Interviewer: The target is a YlbF family regulator from Eubacteriales: MAYFAGDDMDELLQECKKLNSMLLESKEYKKFVSARKNLRRNEDLERKLRDLYARNREIQEYSNNAYEETERLYAENDELLHNSIVNEYIRAESALCRLLRNMLDITADGIRFDYLDEGK

The starting nanobody, numbered sequentially along its chain, is: QVQLVETGGGLVQAGGSLRLSCATSGFDFSDYIGGWYRQAPGKERELVASITTIGSTNYADSVKGRFTISRDNAKNTISLEMNSLKPDDTAVYYCNIRMDGPLGLSNWGQGTQVTVSS

Structure prediction before any mutation:
């Protein structure tokens, strides 16, 4: 085996595997898995939430009036968004996404990918 | 009730500066991503700057080095310091807060006009 820059890479990747294990044991991931299971057991709620997610994506990508359309979408789906199973899913998903985003930001802090573009 | 109120817009000469402020209320601000967007007549709305819950920032290429986004969780505010303003910066500027995740439940301000004269 070549003890090359690859050995430093292997150690770094092993730490990433440890982080993955910690994430799978985290309260955020466990709450998300539980909320997803509960949502999947309620086919009508899951379908309605899938439709809401799709409509929201369309608004964010294509609308010139995203503010008004998003407010209207939330108002039209107020009962769904306040359903306890749906609310727990959305909140658990958000918390897990926030954890992952924060970990990425911490991990990449100080790394500059756009160095060659700065002196334009 | 969730409210976002922008202030600080106005008319300014090219090369000038403005500071936009967004006061937020009615929710736990510290858990949201903050942002400023703008929309000029006949153009699509575009992201100007965003700031995450832990302070990481992102900027549109057209404003890098000239604009600075910041947040103050104690005062529940998001600010945009705009320097070296150009006529192309003329737009309605919107404050935004958003949850992490695919749904990205968002709230928007009503906007404040920034006009940069040549």
């Amino acid at each position: 085996m070549a003890y090359f820059a690859g050995d430093d890479m292997d150690e770094l990747l092993q730490e990433c595997k440890k982080l993955n294990s910690m994430l799978l044991e985290s309260k955020e991931y466990k709450k998300f898995v539980s909320a997803r299971k509960n949502l999947r057991r309620n086919e009508d709620l899951e379908r309605k939430l899938r439709d809401l997610y799709a409509r929201n994506r369309e608004i964010q990508e294509y609308s010139n009036n995203a503010y008004e359309e998003t407010e209207r979408l939330y108002a039209e789906n107020d009962e769904l968004l306040h359903n306890s199973i749906v609310n727990e899913y959305i909140r658990a998903e958000s918390a897990l996404c926030r954890l992952l985003r924060n970990m990425l930001d911490i991990t990449a802090d100080g790394i500059r990918f756009d160095y060659l573009d700065e002196g334009k | 009730q969730v409210q976002l109120v922008e202030t600080g817009g106005g008319l300014v000469q090219a090369g000038g500066s403005l500071r936009l402020s967004c006061a937020t209320s009615g929710f736990d601000f510290s858990d949201y991503i903050g942002g400023w967007y703008r929309q000029a007549p006949g153009k699509e709305r575009e992201l100007v700057a965003s700031i995450t819950t832990i302070g990481s920032t992102n900027y549109a290429d057209s404003v890098k080095g000239r604009f600075t986004i910041s947040r103050d969780n104690a005062k529940n505010t998001i600010s945009l310091e705009m320097n070296s303003l150009k006529p192309d910066d003329t737009a309605v500027y919107y404050c935004n807060i958003r949850m992490d995740g695919p749904l990205g439940l968002s709230n928007w301000g009503q906007g404040t006009q920034v006009t940069v004269s040549s």

Designer: All structures and outcomes here are computed predictions, judged at the binding interface, rather than measurements.

Interviewer: The first round changes the binder's I to P at position 54, in CDR2. What happens?

Designer: I54 packs against target N102 and I106. With proline, the design is less likely to bind, by the model, and has no reliable placement. Proline probably shortens that hydrophobic reach and constrains the loop.

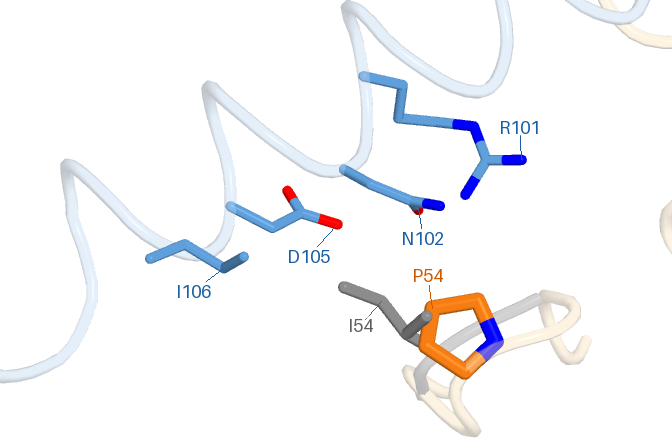
I to P at position 54 near target N102 and I106, with the old side chain gray, the new one orange and target residues blue. Each close-up shows one of several predicted models, with close polar atoms joined by dashes; a bond that most other predictions lack is treated as absent in the text.

Interviewer: And I to R at position 54?

Designer: Replacing that same packing residue makes predicted binding far less likely. No convincing complex emerges, perhaps because a long, charged side chain suits target I106 poorly.

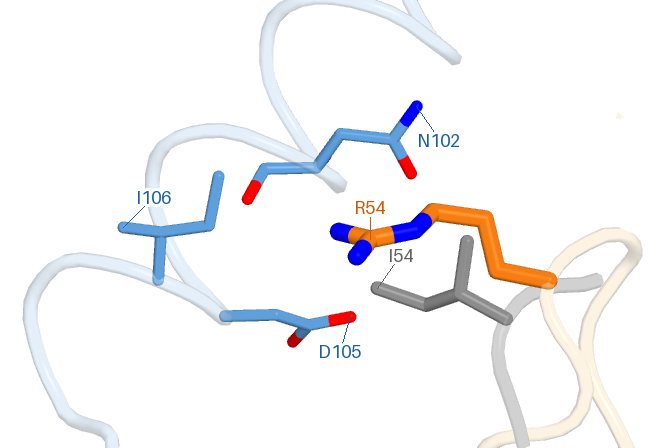
I to R at position 54, with target N102, D105 and I106.

Interviewer: What about D to W at position 100, in CDR3?

Designer: D100 packs against target C97, R98 and R101, forms a salt bridge with R101, and hydrogen-bonds through its backbone to S94. The model rates tryptophan far less likely to bind and cannot place the binder confidently. The charge is gone, and the double ring may be too bulky.

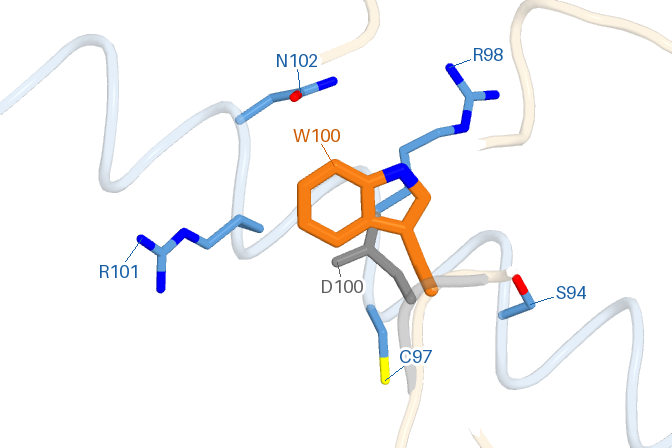
D to W at position 100, with target S94, C97, R98 and R101.

Interviewer: This round pairs M to R at position 99 with L to F at position 103.

Designer: In CDR3, M99 touches target S94, while L103 contacts target Y53, N56 and I90. The pair is less likely to bind, by the model. R99 sits near the target's positive R91, F103 packs on target Y53 and R57, and binder P102 loses its packing. Repulsion or crowding could be responsible, but the edits cannot be separated.

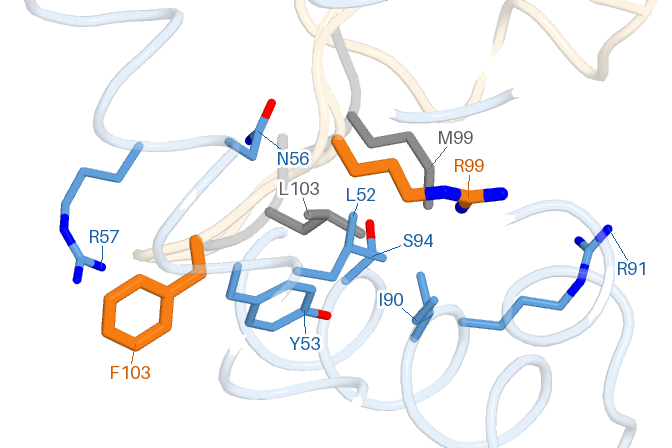
M to R at position 99 and L to F at position 103, with target Y53, R57, R91 and S94.

Interviewer: How does D to N at position 100 fare?

Designer: D100 supplies the salt bridge to target R101, and its neutral counterpart is predicted less likely to bind. N100 keeps only target C97 and R98, despite new framework hydrogen bonds elsewhere. A side chain this small seems to need its charge.

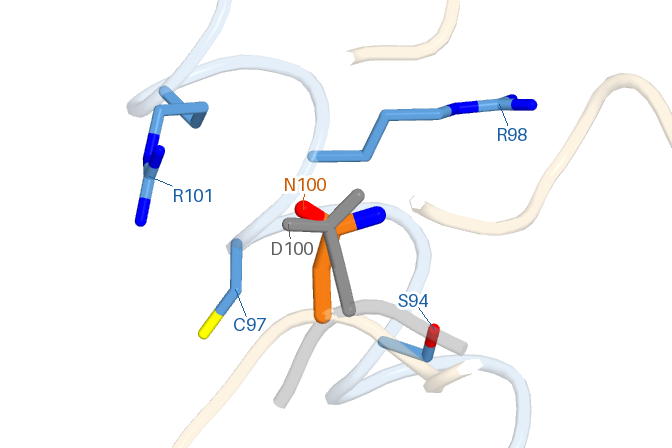
D to N at position 100, with target C97, R98 and R101.

Interviewer: And G to I at position 104?

Designer: This CDR3 glycine only grazes target Y74. Binding becomes less likely, by the model. I104 reaches target Q60 and Y74, but binder D31 loses its salt bridge and L103 its backbone hydrogen bond. The loop may need glycine's flexibility.

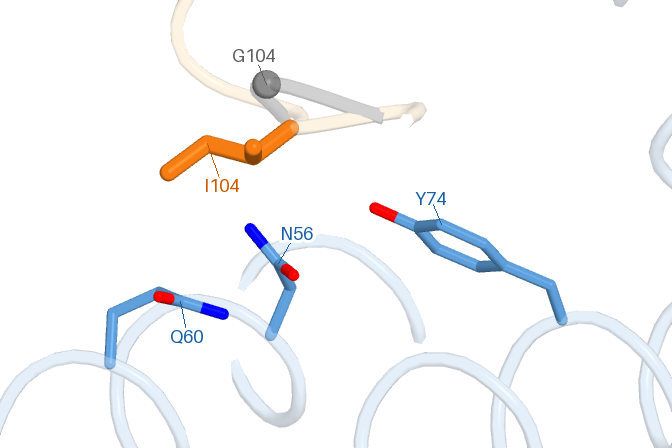
G to I at position 104, with target N56, Q60 and Y74.

Interviewer: What does L to K at position 103 do?

Designer: L103 lies against target Y53, N56 and I90. The lysine design is more likely to bind, by the model, and becomes the reference. K103 keeps Y53 and forms a salt bridge with target E93. Binder P102 loses contacts, while L105 gains target L52, Y53 and N56. Lysine plausibly fits because its carbon chain packs while its tip pairs with the acid.

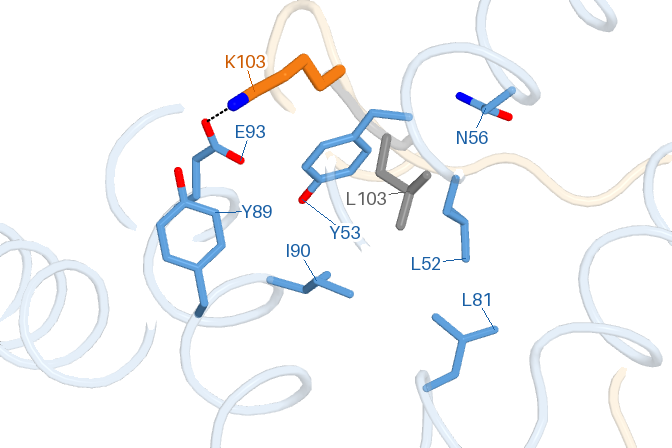
L to K at position 103, with target Y53, N56, I90 and E93.

Interviewer: Next is T to E at position 53, in CDR2.

Designer: T53 rests on target R98. Glutamate makes predicted binding more likely, so it joins K103 in the reference. E53 retains that packing and adds a salt bridge to target R101 and a hydrogen bond to N102. An acid appears to complement this arginine-rich stretch of helix, even though binder I54 and D100 each lose a contact.

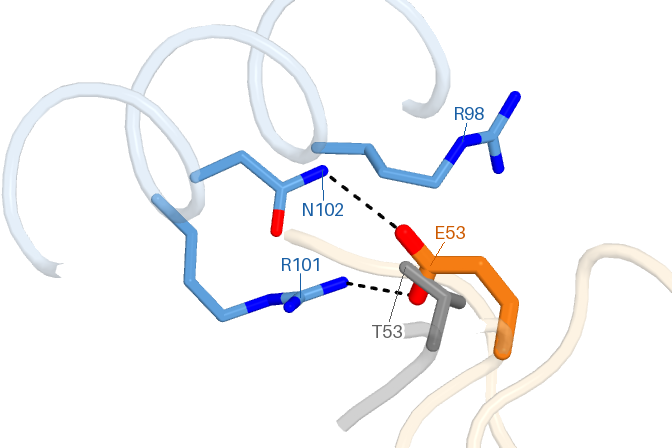
T to E at position 53, with target R98, R101 and N102.

Interviewer: What about D to Y at position 100 with S to H at position 106?

Designer: D100 still bridges to target R101, and S106, in CDR3, makes a backbone hydrogen bond to target Y74. The combination is more likely to bind, by the model, and both edits enter the reference. Y100 packs along target C97, R98 and R101, while H106 keeps the Y74 bond and adds target Q60. Binder E53 shifts its salt bridge to target R98, and I54 packs on target N102 and I106. Broader packing may outweigh the lost charge, but neither edit can claim the gain alone.

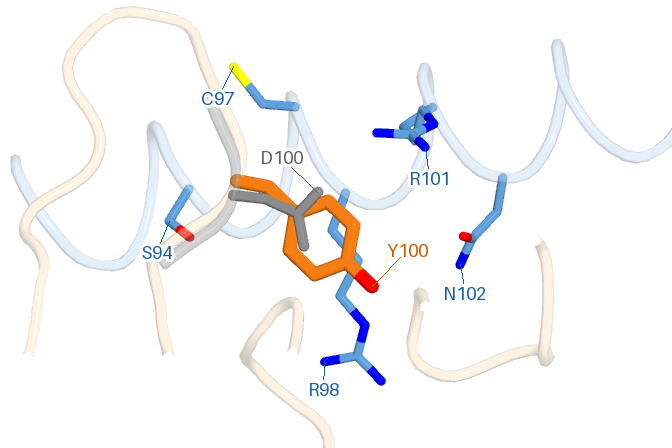
D to Y at position 100, with target S94, C97, R98 and R101.

Interviewer: And L to D at position 105?

Designer: This CDR3 leucine nestles among target Y53, N56 and Y74. Aspartate leaves the design far less likely to bind, by the model, with no dependable pose. Burying a charge between aromatic rings is probably costly.

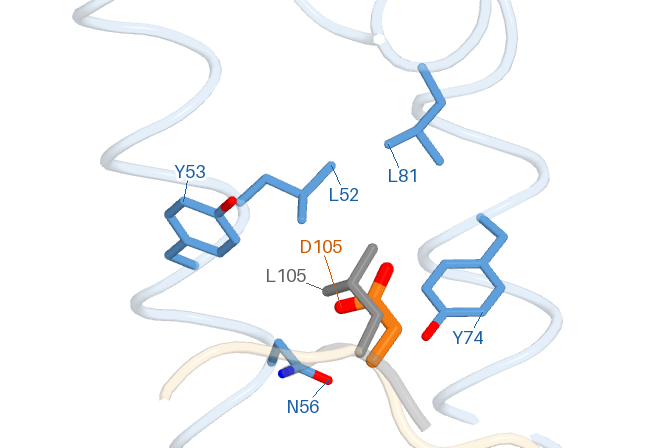
L to D at position 105, laid onto the earlier design's pose, with target Y53, N56 and Y74.

Interviewer: This round combines S to H at position 56 and L to I at position 105.

Designer: S56, in CDR2, hydrogen-bonds to target D105, and binder L105 occupies that aromatic site. The model finds binding far less likely. H56 touches D105 without the hydrogen bond, and I105 contacts target Y74 and I90, leaving Y53 and N56. Either change could be to blame.

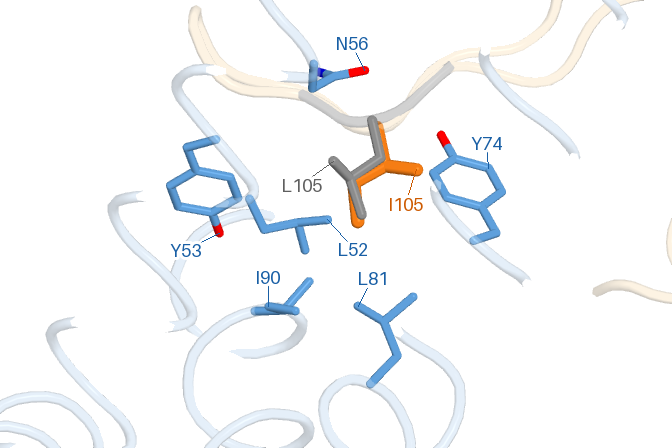
L to I at position 105, with target Y53, N56, Y74 and I90.

Interviewer: What happens with Y to N at position 100?

Designer: Y100 covers target C97, R98 and R101. Asparagine is less likely to bind, by the model. It hydrogen-bonds to R101, but binder I54 loses its packing and S56 its hydrogen bond. The ring may help seat the neighboring CDR2 loop.

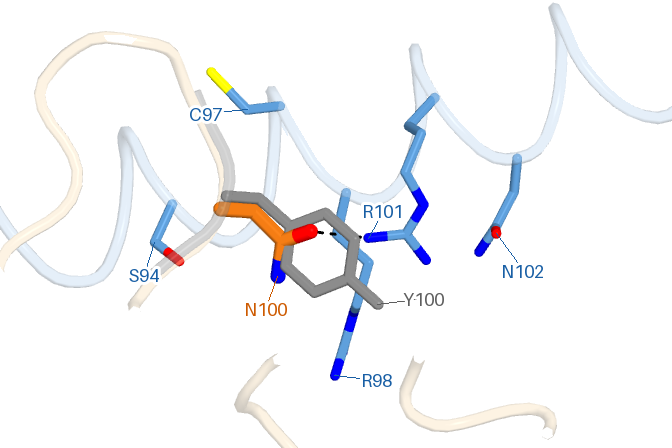
Y to N at position 100, with target C97, R98 and R101.

Interviewer: And E to P at position 53 with Y to T at position 100?

Designer: E53 engages target R98 and N102, and Y100 lies along the same helix. Predicted binding is far less likely, and the binder's placement becomes uncertain. Removing both the acid and the ring probably strips too much from one patch, though their shares are unknown.

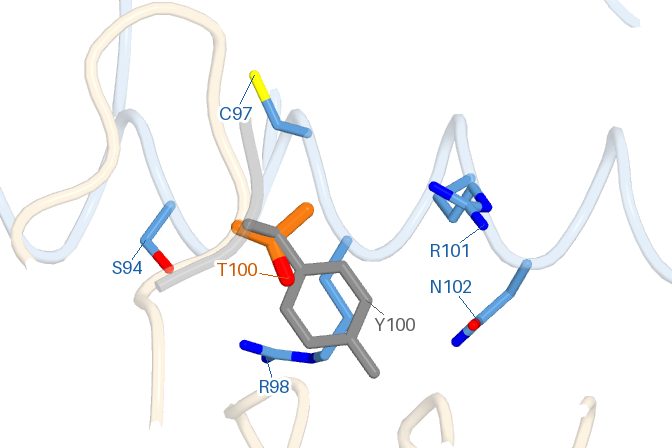
Y to T at position 100, with target C97, R98, R101 and N102.

Interviewer: How about M to A at position 99?

Designer: M99 now packs against target I90 and S94. The alanine version is less likely to bind, by the model. A99 only brushes S94, and a new salt bridge from binder K64 to target D114 apparently does not compensate. Methionine's long, uncharged side chain seems to matter.

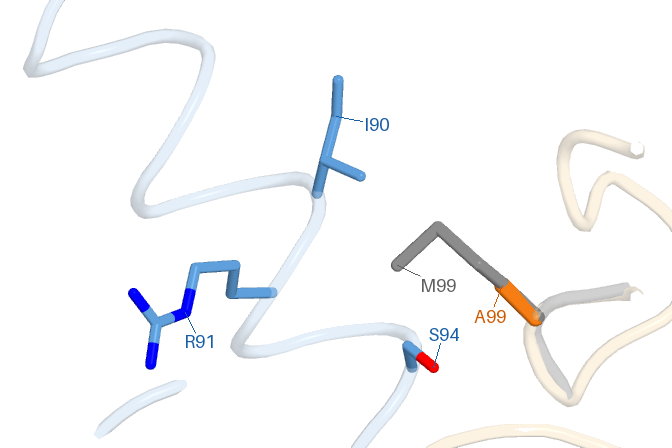
M to A at position 99, with target I90, R91 and S94.

Interviewer: What does T to K at position 52 do?

Designer: T52, in CDR2, has only faint contact with target R101 and D105. Lysine lowers the predicted likelihood of binding. It forms a salt bridge with D105 but approaches the positive R101, while binder S56 loses D105 and I54 loses target I106. The new pairing seems to displace useful contacts.

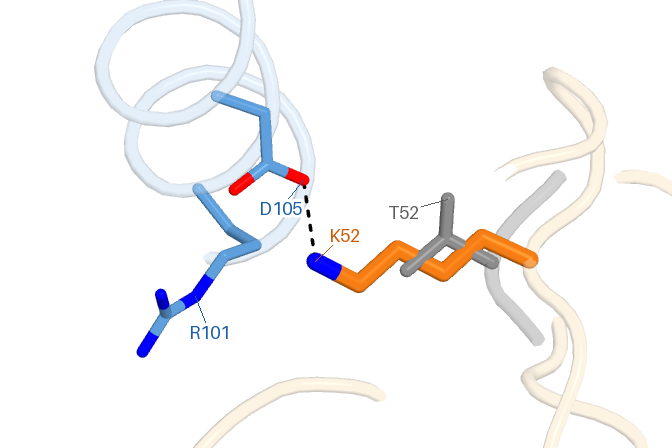
T to K at position 52, with target R101 and D105.

Interviewer: Next, I to T at position 54 with Y to F at position 100.

Designer: I54 packs on target N102 and I106, and Y100 on C97, R98 and R101. This design is far less likely to bind, by the model. F100 preserves the ring's contacts, whereas T54 makes no lasting contact and binder S56 loses target D105. That points toward position 54, although the missing tyrosine hydroxyl could also contribute.

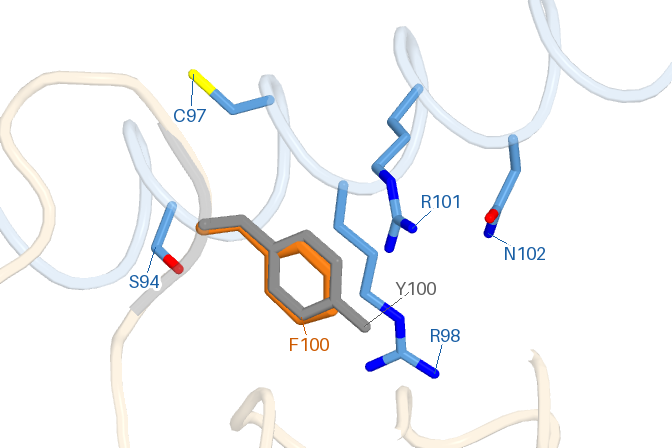
Y to F at position 100, with target S94, C97, R98 and R101.

Interviewer: And T to E at position 52 with Y to Q at position 100?

Designer: T52 skims target R101 and D105, while Y100 packs against R101 and its neighbors. Together the edits make modelled binding far less likely. E52 sits near the negative D105, and Q100 no longer packs on R101. Repulsion and lost packing may both count.

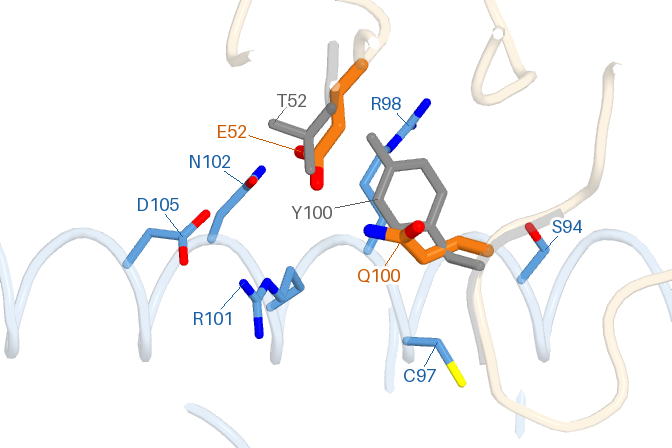
T to E at position 52 and Y to Q at position 100, with target R98, R101 and D105.

Interviewer: Which design comes out best overall?

Designer: The reference carrying E53, Y100, K103 and H106. It has a confident predicted interface and is far more likely to bind than the starting nanobody, by the model.

Its sequence is: QVQLVETGGGLVQAGGSLRLSCATSGFDFSDYIGGWYRQAPGKERELVASITEIGSTNYADSVKGRFTISRDNAKNTISLEMNSLKPDDTAVYYCNIRMYGPKGLHNWGQGTQVTVSS

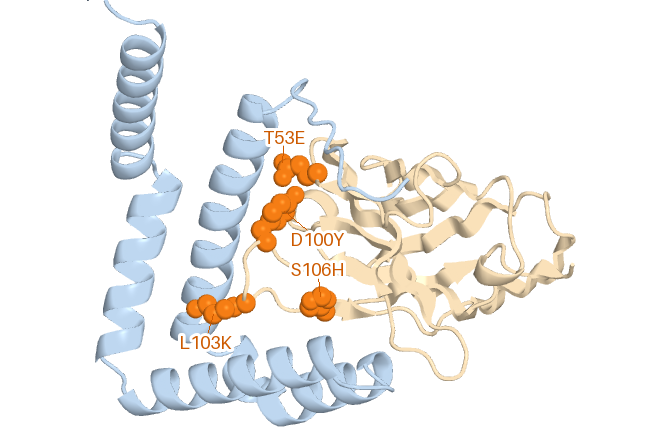
The final complex, with the target pale blue, the binder pale orange and side chains that differ from the start as orange spheres.

Interviewer: What does this target want from a binder?

Designer: The predictions favor a binder that covers two neighboring patches. Along the target helix from I90 to I106, they favor an acid at binder position 53 for the arginines, isoleucine at 54 against target I106, and methionine at 99 against target I90. Tyrosine at 100 outperforms asparagine, and serine at 56 supplies a hydrogen bond to target D105.

Around target Y53 and Y74, they favor lysine at binder position 103, reaching target E93, a flexible glycine at 104 and leucine at 105. Histidine at 106 adds contact with target Q60, though its own benefit is not isolated.

They disfavor proline or arginine at binder position 54, tryptophan at 100, a shortened side chain at 99 and an acid at 105. Charge at 52 also looks unpromising, probably because either sign meets a like charge on the target, R101 or D105.